# Reading a nanobody interface on a DUF2190 family protein

An aspartate sits on one strand of our target, a DUF2190 family protein, and a nanobody gathers tyrosine, serine and arginine side chains around it. Here we compare variants of that nanobody, each carrying one mutation relative to the baseline, the best design so far. All structures and binding changes come from computational prediction, and none is measured.

Target sequence: MKNFIQDGKTIEYKVAETAIKSGDVRVIGDVAGVAVTDGAVDETVVLNVTGVYELAKGTGAITQGQKVYAAADGSGIVATAEDNKAVGCAWEAADAGDTTVLVKLNV

Starting nanobody: EVQLVESGGGLVQPGGSLRLSCAASGFTFDDYQMSWVRQAPGKGLEWVATIGINGSGADYVDSVKGRFTISRDNAKKSLYLQMNSLRAEDTAVYYCAARYVSYGSVRRDEDYRGQGTLVTVSS

Co-folded model of the target and the binder:
């Protein structure tokens, strides 16, 4: 295929503003990614953009399939849209007291 | 060295009030979601309340809603639990817990829990 480039499972990201750690979430426009490695500001790192990830949950209960967001203040994955960036949907329900939520990225 | 030190526990009669405090050191407090968990005698840990990194969003177990208030002061690196209308079933050791949430990362080796403070609610 002449127009195939790649499977689209990863994206390169030049670290901006704040250093990144493996497992951190970043959003590039409408694409959410989970960092594979650590990276200093201005370094290029790889983000995974497909799959289901166990991410730190912010406050609040989340139902299965609910749209979820990375809180702009870094407070974890939330179900509140407001000024937050969409990252995908909850793969399973998470209760208010749960510390993590499973997220299918970019759905 | 990471430390979480709870204080403010004691003996109180049903209907009374207590205010628990947790002093944190040795980590970047602002990057951590803070919680209170408790353990009644002979039972497992029960989640009580959670507060987000900027004091935004507080969640409570149903049995304490309307009676307990969680708060934090990031400048003082402190977590608080105001407990009102205490009942005998609130008797437990209360633990301060910290969990890393900044940028959505799960960092289980950076989850911390204090030594606890005993709250006894008895006539």
């Amino acid at each position: 295929m002449k127009n195939f480039i790649q499977d689209g499972k990863t994206i390169e990201y030049k670290v901006a503003e704040t250093a990144i750690k493996s497992g951190d979430v970043r959003v590039i426009g409408d694409v959410a990614g989970v960092a594979v490695t650590d990276g200093a500001v201005d370094e290029t790192v790889v983000l995974n953009v497909t799959g289901v990830y166990e991410l730190a949950k912010g406050t609040g209960a989340i139902t299965q399939g609910q749209k979820v967001y990375a809180a702009a203040d870094g407070s974890g994955i939330v179900a509140t849209a407001e000024d937050n960036k969409a990252v995908g949907c909850a793969w399973e329900a998470a209760d208010a007291g749960d510390t993590t939520v499973l997220v299918k990225l970019n759905v | 060295e990471v430390q979480l030190v709870e204080s403010g526990g004691g003996l109180v009669q049903p209907g009374g009030s207590l205010r628990l405090s947790c002093a944190a050191s040795g980590f970047t407090f602002d990057d951590y979601q803070m919680s209170w968990v408790r353990q009644a005698p002979g039972k497992g840990l029960e989640w009580v309340a959670t507060i987000g990194i900027n004091g935004s969003g507080a969640d409570y177990v149903d049995s304490v809603k309307g009676r307990f208030t969680i708060s934090r002061d990031n400048a003082k690196k402190s977590l608080y639990l105001q407990m009102n209308s205490l009942r005998a079933e609130d008797t437990a050791v209360y633990y301060c817990a910290a969990r890393y949430v900044s940028y959505g990362s799960v960092r289980r080796d950076e989850d911390y829990r204090g030594q606890g403070t005993l709250v006894t609610v008895s006539s």

Numbering runs sequentially along each chain, not by an antibody convention. The aspartate is the target's Asp24, and it faces CDR3, the nanobody's third binding loop.

## Arginine 108 to tyrosine

The binder's Arg108, in CDR3, forms a salt bridge with the target's Glu54. With tyrosine in its place, predicted binding is sharply reduced. The mutant has no reliable docking arrangement, possibly because a neutral ring cannot replace the charge pairing.

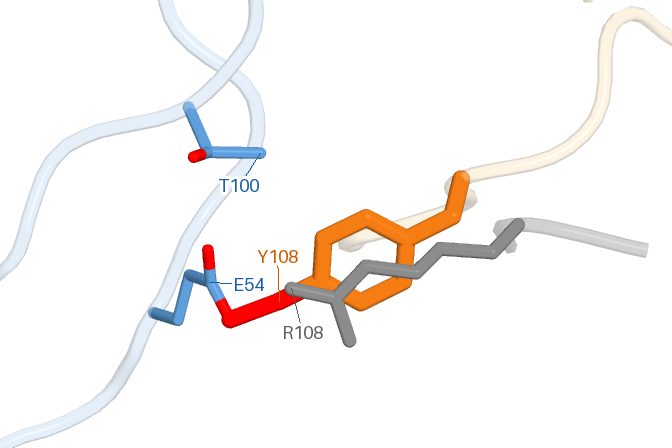
Arginine 108 (gray) to tyrosine (orange), with the target's Glu54 and Thr100 in blue. The close-ups each come from a single predicted structure, whose polar contacts are dashed; the text goes by what most predictions agree on, which may be fewer bonds.

## Serine 105 to arginine

Ser105 in CDR3 hydrogen bonds to both the side chain and backbone of the target's Asp24. Arginine leaves predicted binding essentially unchanged, so serine stays.

The arginine forms a salt bridge with Asp24 and lies against the target's Lys21 and Gly23. Elsewhere, some contacts appear and others vanish, so gains and losses may cancel.

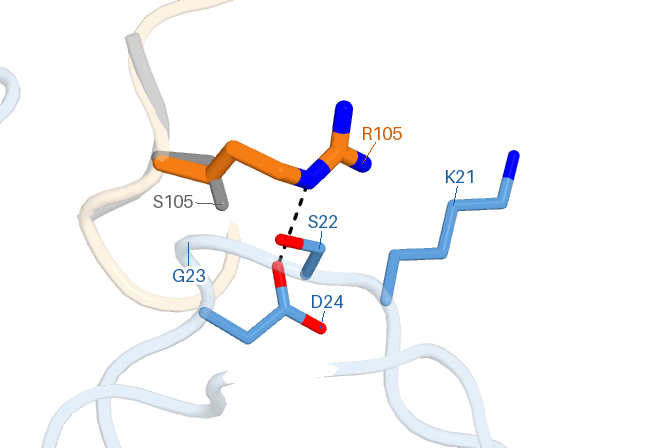
Serine 105 to arginine, beside target residues Lys21 through Asp24.

## Asparagine 54 to phenylalanine

In CDR2, Asn54 makes a hydrogen bond to the target's Asp73. The phenylalanine mutant underperforms badly in silico, and its placement becomes uncertain. A likely reason is that the nonpolar ring offers the carboxylate no hydrogen bond donor.

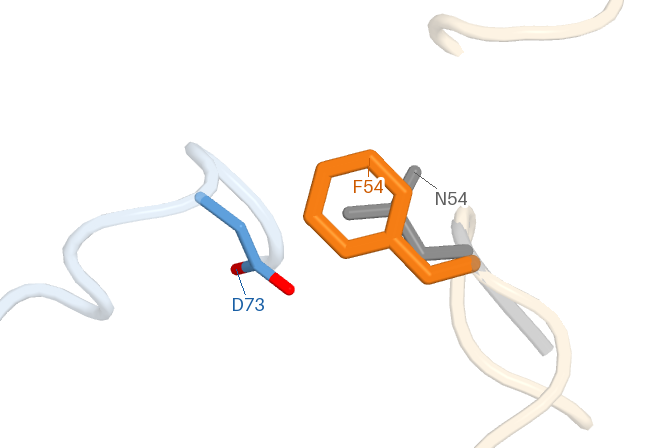
Asparagine 54 to phenylalanine, overlaid on the baseline pose near the target's Asp73.

## Arginine 99 to asparagine

Arg99 in CDR3 hydrogen bonds to the backbone of the target's Lys57 and Thr99, and also rests against that threonine. The predicted effect of asparagine is strongly negative. No dependable complex emerges, perhaps because the shorter side chain neither reaches the backbone nor fills the space.

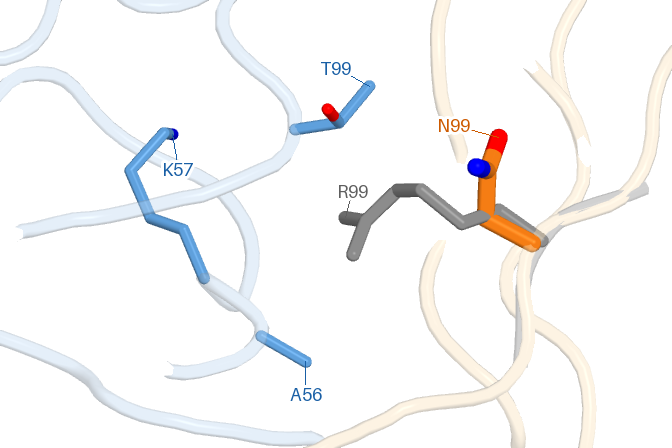
Arginine 99 to asparagine, overlaid on the baseline pose with the target's Ala56, Lys57 and Thr99.

## Serine 105 to aspartate

This mutation replaces the binder's Ser105, a hydrogen bond partner of the target's Asp24, with another aspartate. It is computed to be highly unfavorable, leaving the binding geometry unresolved. Repulsion between neighboring carboxylates would explain why arginine is tolerated here while aspartate is not.

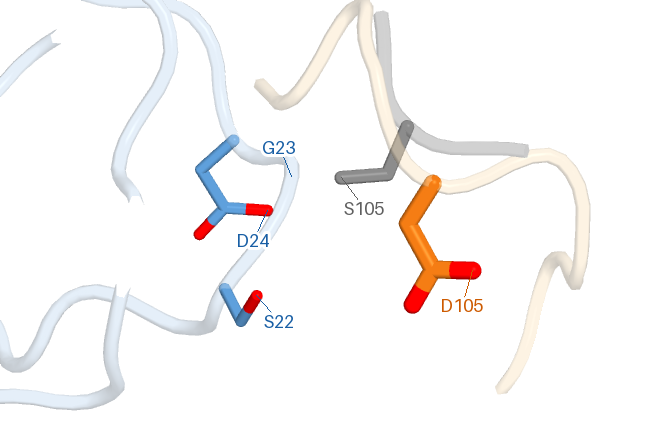
Serine 105 to aspartate, with the target's Ser22, Gly23 and Asp24.

## Threonine 50 to leucine

Thr50 in CDR2 only grazes the target's Thr59. Leucine is predicted to be very harmful, and the nanobody cannot be placed with confidence. So faint a contact does not explain the loss, though extra bulk might disturb nearby binder residues.

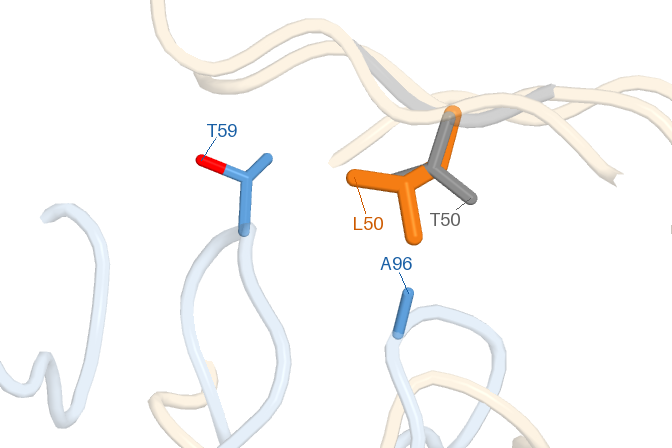
Threonine 50 to leucine, overlaid on the baseline pose near the target's Thr59 and Ala96.

## Tyrosine 103 to arginine

Tyr103 in CDR3 nestles against the target's Thr18, Asp24 and Arg26, while its backbone hydrogen bonds to those of Val25 and Gly74. Arginine greatly reduces predicted binding, and no convincing pose remains. Losing the ring probably costs packing, and the new positive charge may be repelled by Arg26.

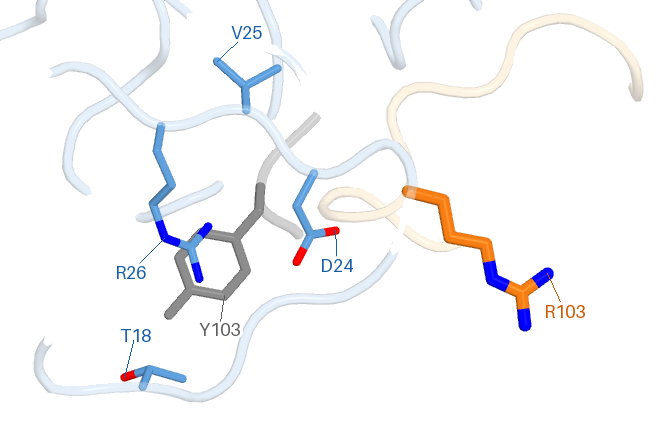
Tyrosine 103 to arginine, overlaid on the baseline pose with the target's Thr18, Asp24, Val25 and Arg26.

## Arginine 99 to histidine

Histidine now replaces the binder's Arg99, which reaches the target backbone at Lys57 and Thr99. Predicted binding is greatly improved, and this mutant becomes the baseline.

His99 gives up those hydrogen bonds but still leans on the target's Thr99, and Gln33 in CDR1 gains contact with the target's Gly58. A compact ring may fill this space more comfortably than long, charged arginine and more fully than asparagine. Hydrogen bonds alone are evidently an incomplete guide.

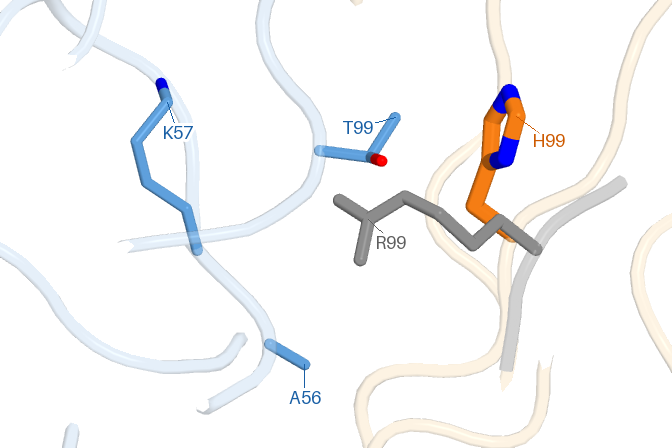
Arginine 99 to histidine, with the target's Ala56, Lys57 and Thr99.

## Serine 105 to glutamate

In the new baseline, the binder's Ser105 touches and hydrogen bonds to the target's Asp24. Glutamate has a strongly negative predicted effect, with no trustworthy docking. Since the larger arginine fits in the starting design, charge is a likelier cause than size.

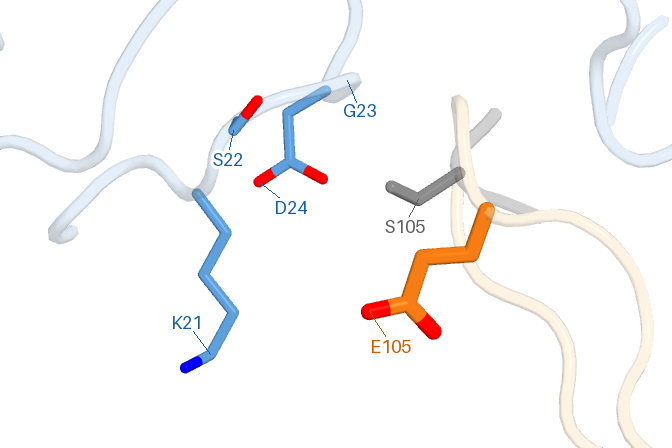
Serine 105 to glutamate, beside target residues Lys21 through Asp24.

## Valine 106 to glutamine

Val106 in CDR3 sits against Glu54, Leu55 and Thr100 on the target's strands. The glutamine mutant underperforms by a wide margin in silico and has no well-defined position. This patch probably suits a short, nonpolar side chain, whereas a longer amide needs both room and hydrogen bond partners.

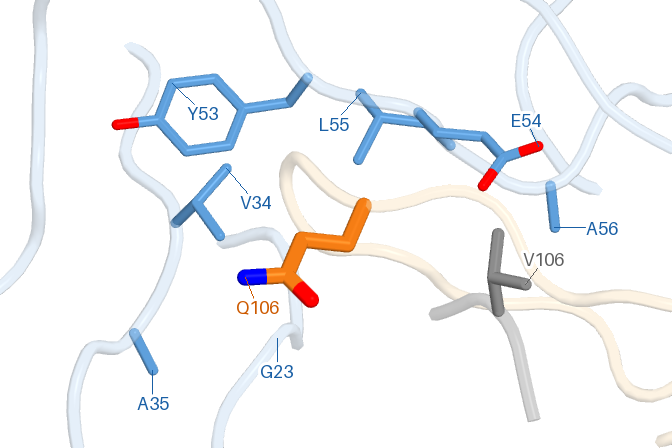
Valine 106 to glutamine, overlaid on the baseline pose among target residues including Glu54, Leu55 and Ala56.

## Histidine 99 to proline

The binder's His99 rests on the target's Thr99. Proline is computed to be very unfavorable, and the modelled complex becomes unreliable. Proline restricts the backbone and lacks an amide hydrogen, so it may distort the base of CDR3 as well as removing histidine's contact.

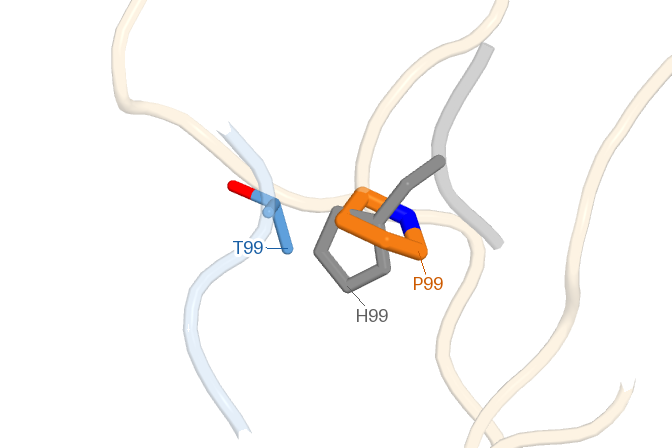
Histidine 99 to proline, overlaid on the baseline pose beside the target's Thr99.

## Arginine 108 to leucine

The binder's Arg108 still pairs with the target's Glu54. Swapping in leucine reduces predicted binding severely and leaves the pose in doubt. With both an aromatic and an aliphatic replacement faring poorly, the positive charge looks like the important feature.

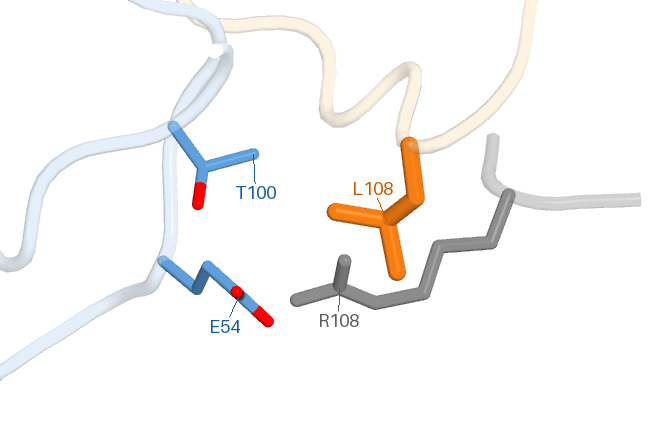
Arginine 108 to leucine, with the target's Glu54 and Thr100.

## Tyrosine 103 to arginine, alongside His99

In this baseline, the binder's Tyr103 hydrogen bonds to the target's Thr18, retaining its packing and its backbone link to Val25. Arginine is again predicted to be very harmful, with no credible binding arrangement. The apparent preference for the ring holds with either arginine or histidine at binder position 99.

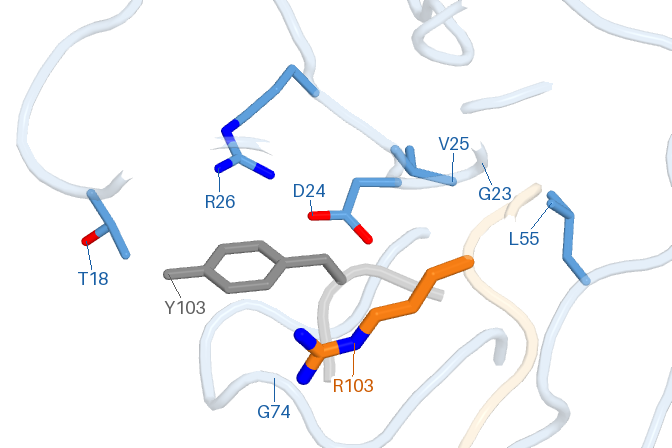
Tyrosine 103 to arginine, overlaid on the baseline pose among target residues including Thr18, Asp24 and Arg26.

## Glycine 52 to asparagine

Gly52 in CDR2 makes only glancing contact with the target's Thr59. The asparagine mutant outperforms the baseline in silico and is carried forward.

Asn52 itself hardly meets Thr59, but the binder's Asp59 gains packing against the target's Thr59 and Ala96. The benefit may therefore be indirect, arising from a shift or stiffening of CDR2.

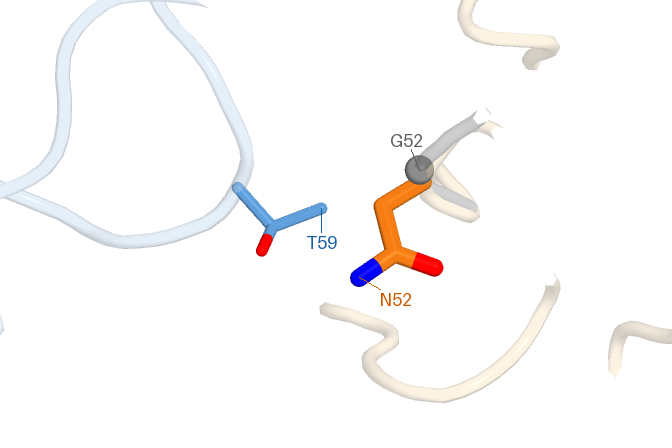
Glycine 52 to asparagine, near the target's Thr59.

## Tyrosine 100 to phenylalanine

Tyr100 in CDR3 just brushes the target's Ala56, and phenylalanine removes only its hydroxyl. The mutation is predicted to be harmless but brings no clear gain, so tyrosine stays. The contact remains marginal, suggesting that the hydroxyl contributes little.

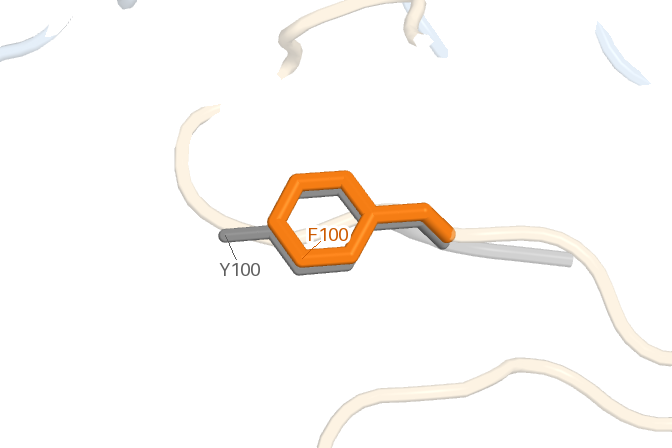
Tyrosine 100 to phenylalanine, with no target residue close enough to draw.

## Aspartate 59 to tyrosine

Asp59 in CDR2 lies against the target's Thr59 and Ala96 and hydrogen bonds to the backbone of Gly60. With tyrosine, predicted binding is much reduced. The new side chain touches Thr59 and Gly60, but the hydrogen bond and the Ala96 contact disappear. Bulk seems a poor substitute for a well-placed acceptor.

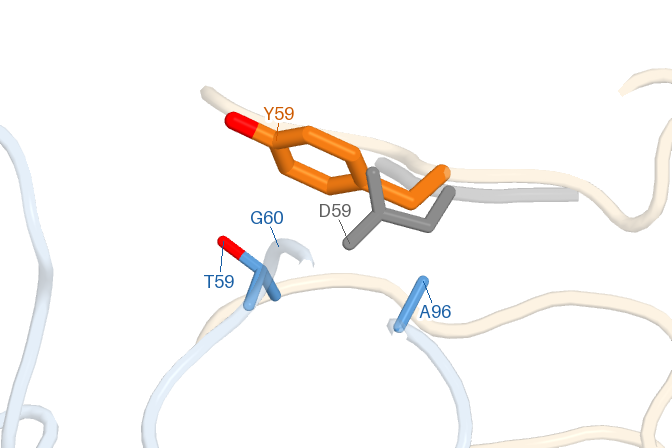
Aspartate 59 to tyrosine, with the target's Thr59, Gly60 and Ala96.

## Asparagine 52 to aspartate

The binder's Asn52 skims the target's Thr59, and aspartate keeps its shape while adding a negative charge. The predicted effect is strongly negative, with no secure placement on the target. Direct contacts do not explain this. Because glycine and asparagine are both accommodated, the charge is a plausible cause.

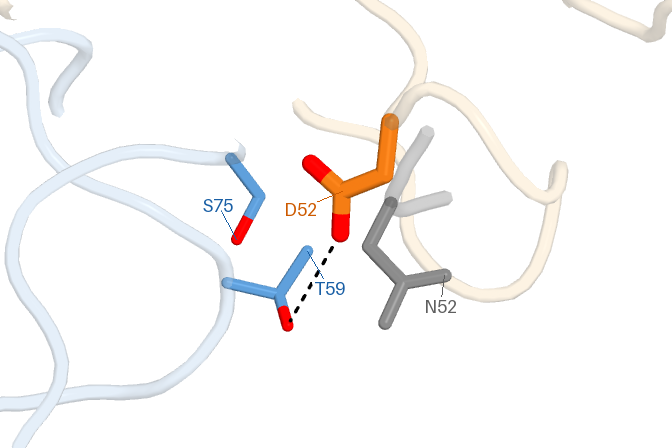
Asparagine 52 to aspartate, with the target's Thr59 and Ser75.

## Serine 102 to lysine

Ser102 in CDR3 scarcely reaches the target's Gly74. Lysine is predicted to be helpful and joins the baseline. It settles against Gly74, probably thanks to its longer side chain. Attraction to the target's nearby Asp73 could contribute, although no salt bridge is modelled.

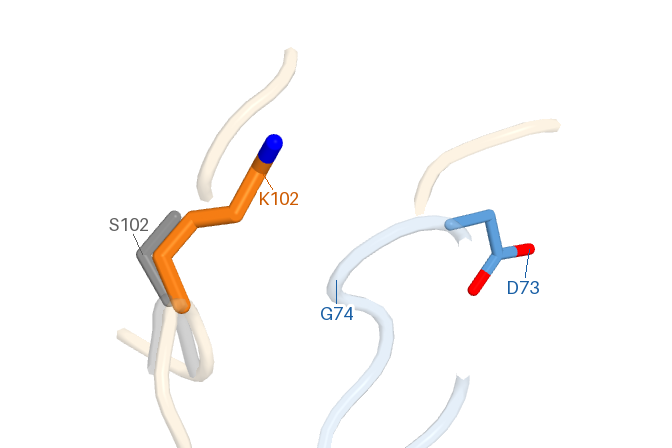
Serine 102 to lysine, with the target's Asp73 and Gly74.

## What this target wants from a binder

The best design overall combines arginine 99 to histidine, glycine 52 to asparagine and serine 102 to lysine. It far outperforms the starting nanobody in silico, and its interface is predicted with confidence.

Final sequence: EVQLVESGGGLVQPGGSLRLSCAASGFTFDDYQMSWVRQAPGKGLEWVATININGSGADYVDSVKGRFTISRDNAKKSLYLQMNSLRAEDTAVYYCAAHYVKYGSVRRDEDYRGQGTLVTVSS

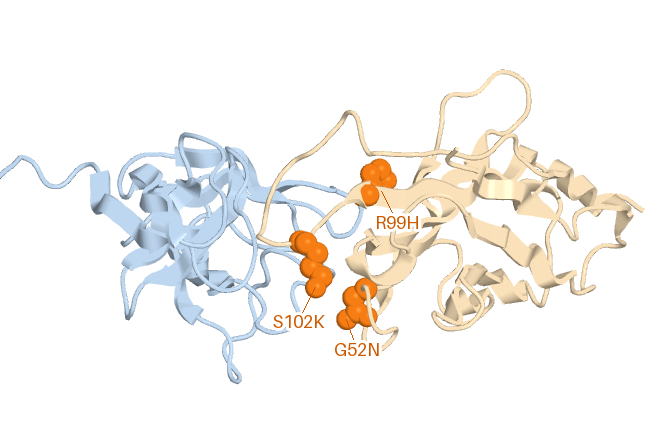
The final complex, with the target in pale blue, the binder in pale orange and its changed side chains, Asn52, His99 and Lys102, as orange spheres.

CDR3 carries most of the modelled interface. The predictions favor an aromatic Tyr103 against the target's Thr18, Asp24 and Arg26, a compact nonpolar Val106 against its strands, and a positive Arg108 opposite its Glu54. At binder position 105, either serine or arginine can partner Asp24. Histidine is the best residue tried at binder position 99, and lysine adds reach at 102.

In CDR2, the predictions favor small polar side chains: Asn54 as a donor to the target's Asp73, Asp59 as an acceptor for its Gly60 backbone, and a neutral Asn52 at the edge. The binder's Gln33, Trp47, Ile53, Val101, Gly104 and Arg107 also make contacts, but no mutant tests them.

The changes to avoid, by these predictions, are acidic side chains at binder positions 52 and 105, neutral replacements for Arg108, arginine at 103, glutamine at 106, and proline or asparagine at 99. The same goes for bulkier, more hydrophobic residues at 50, 54 and 59, where the computed preference is for the small polar side chains already in place.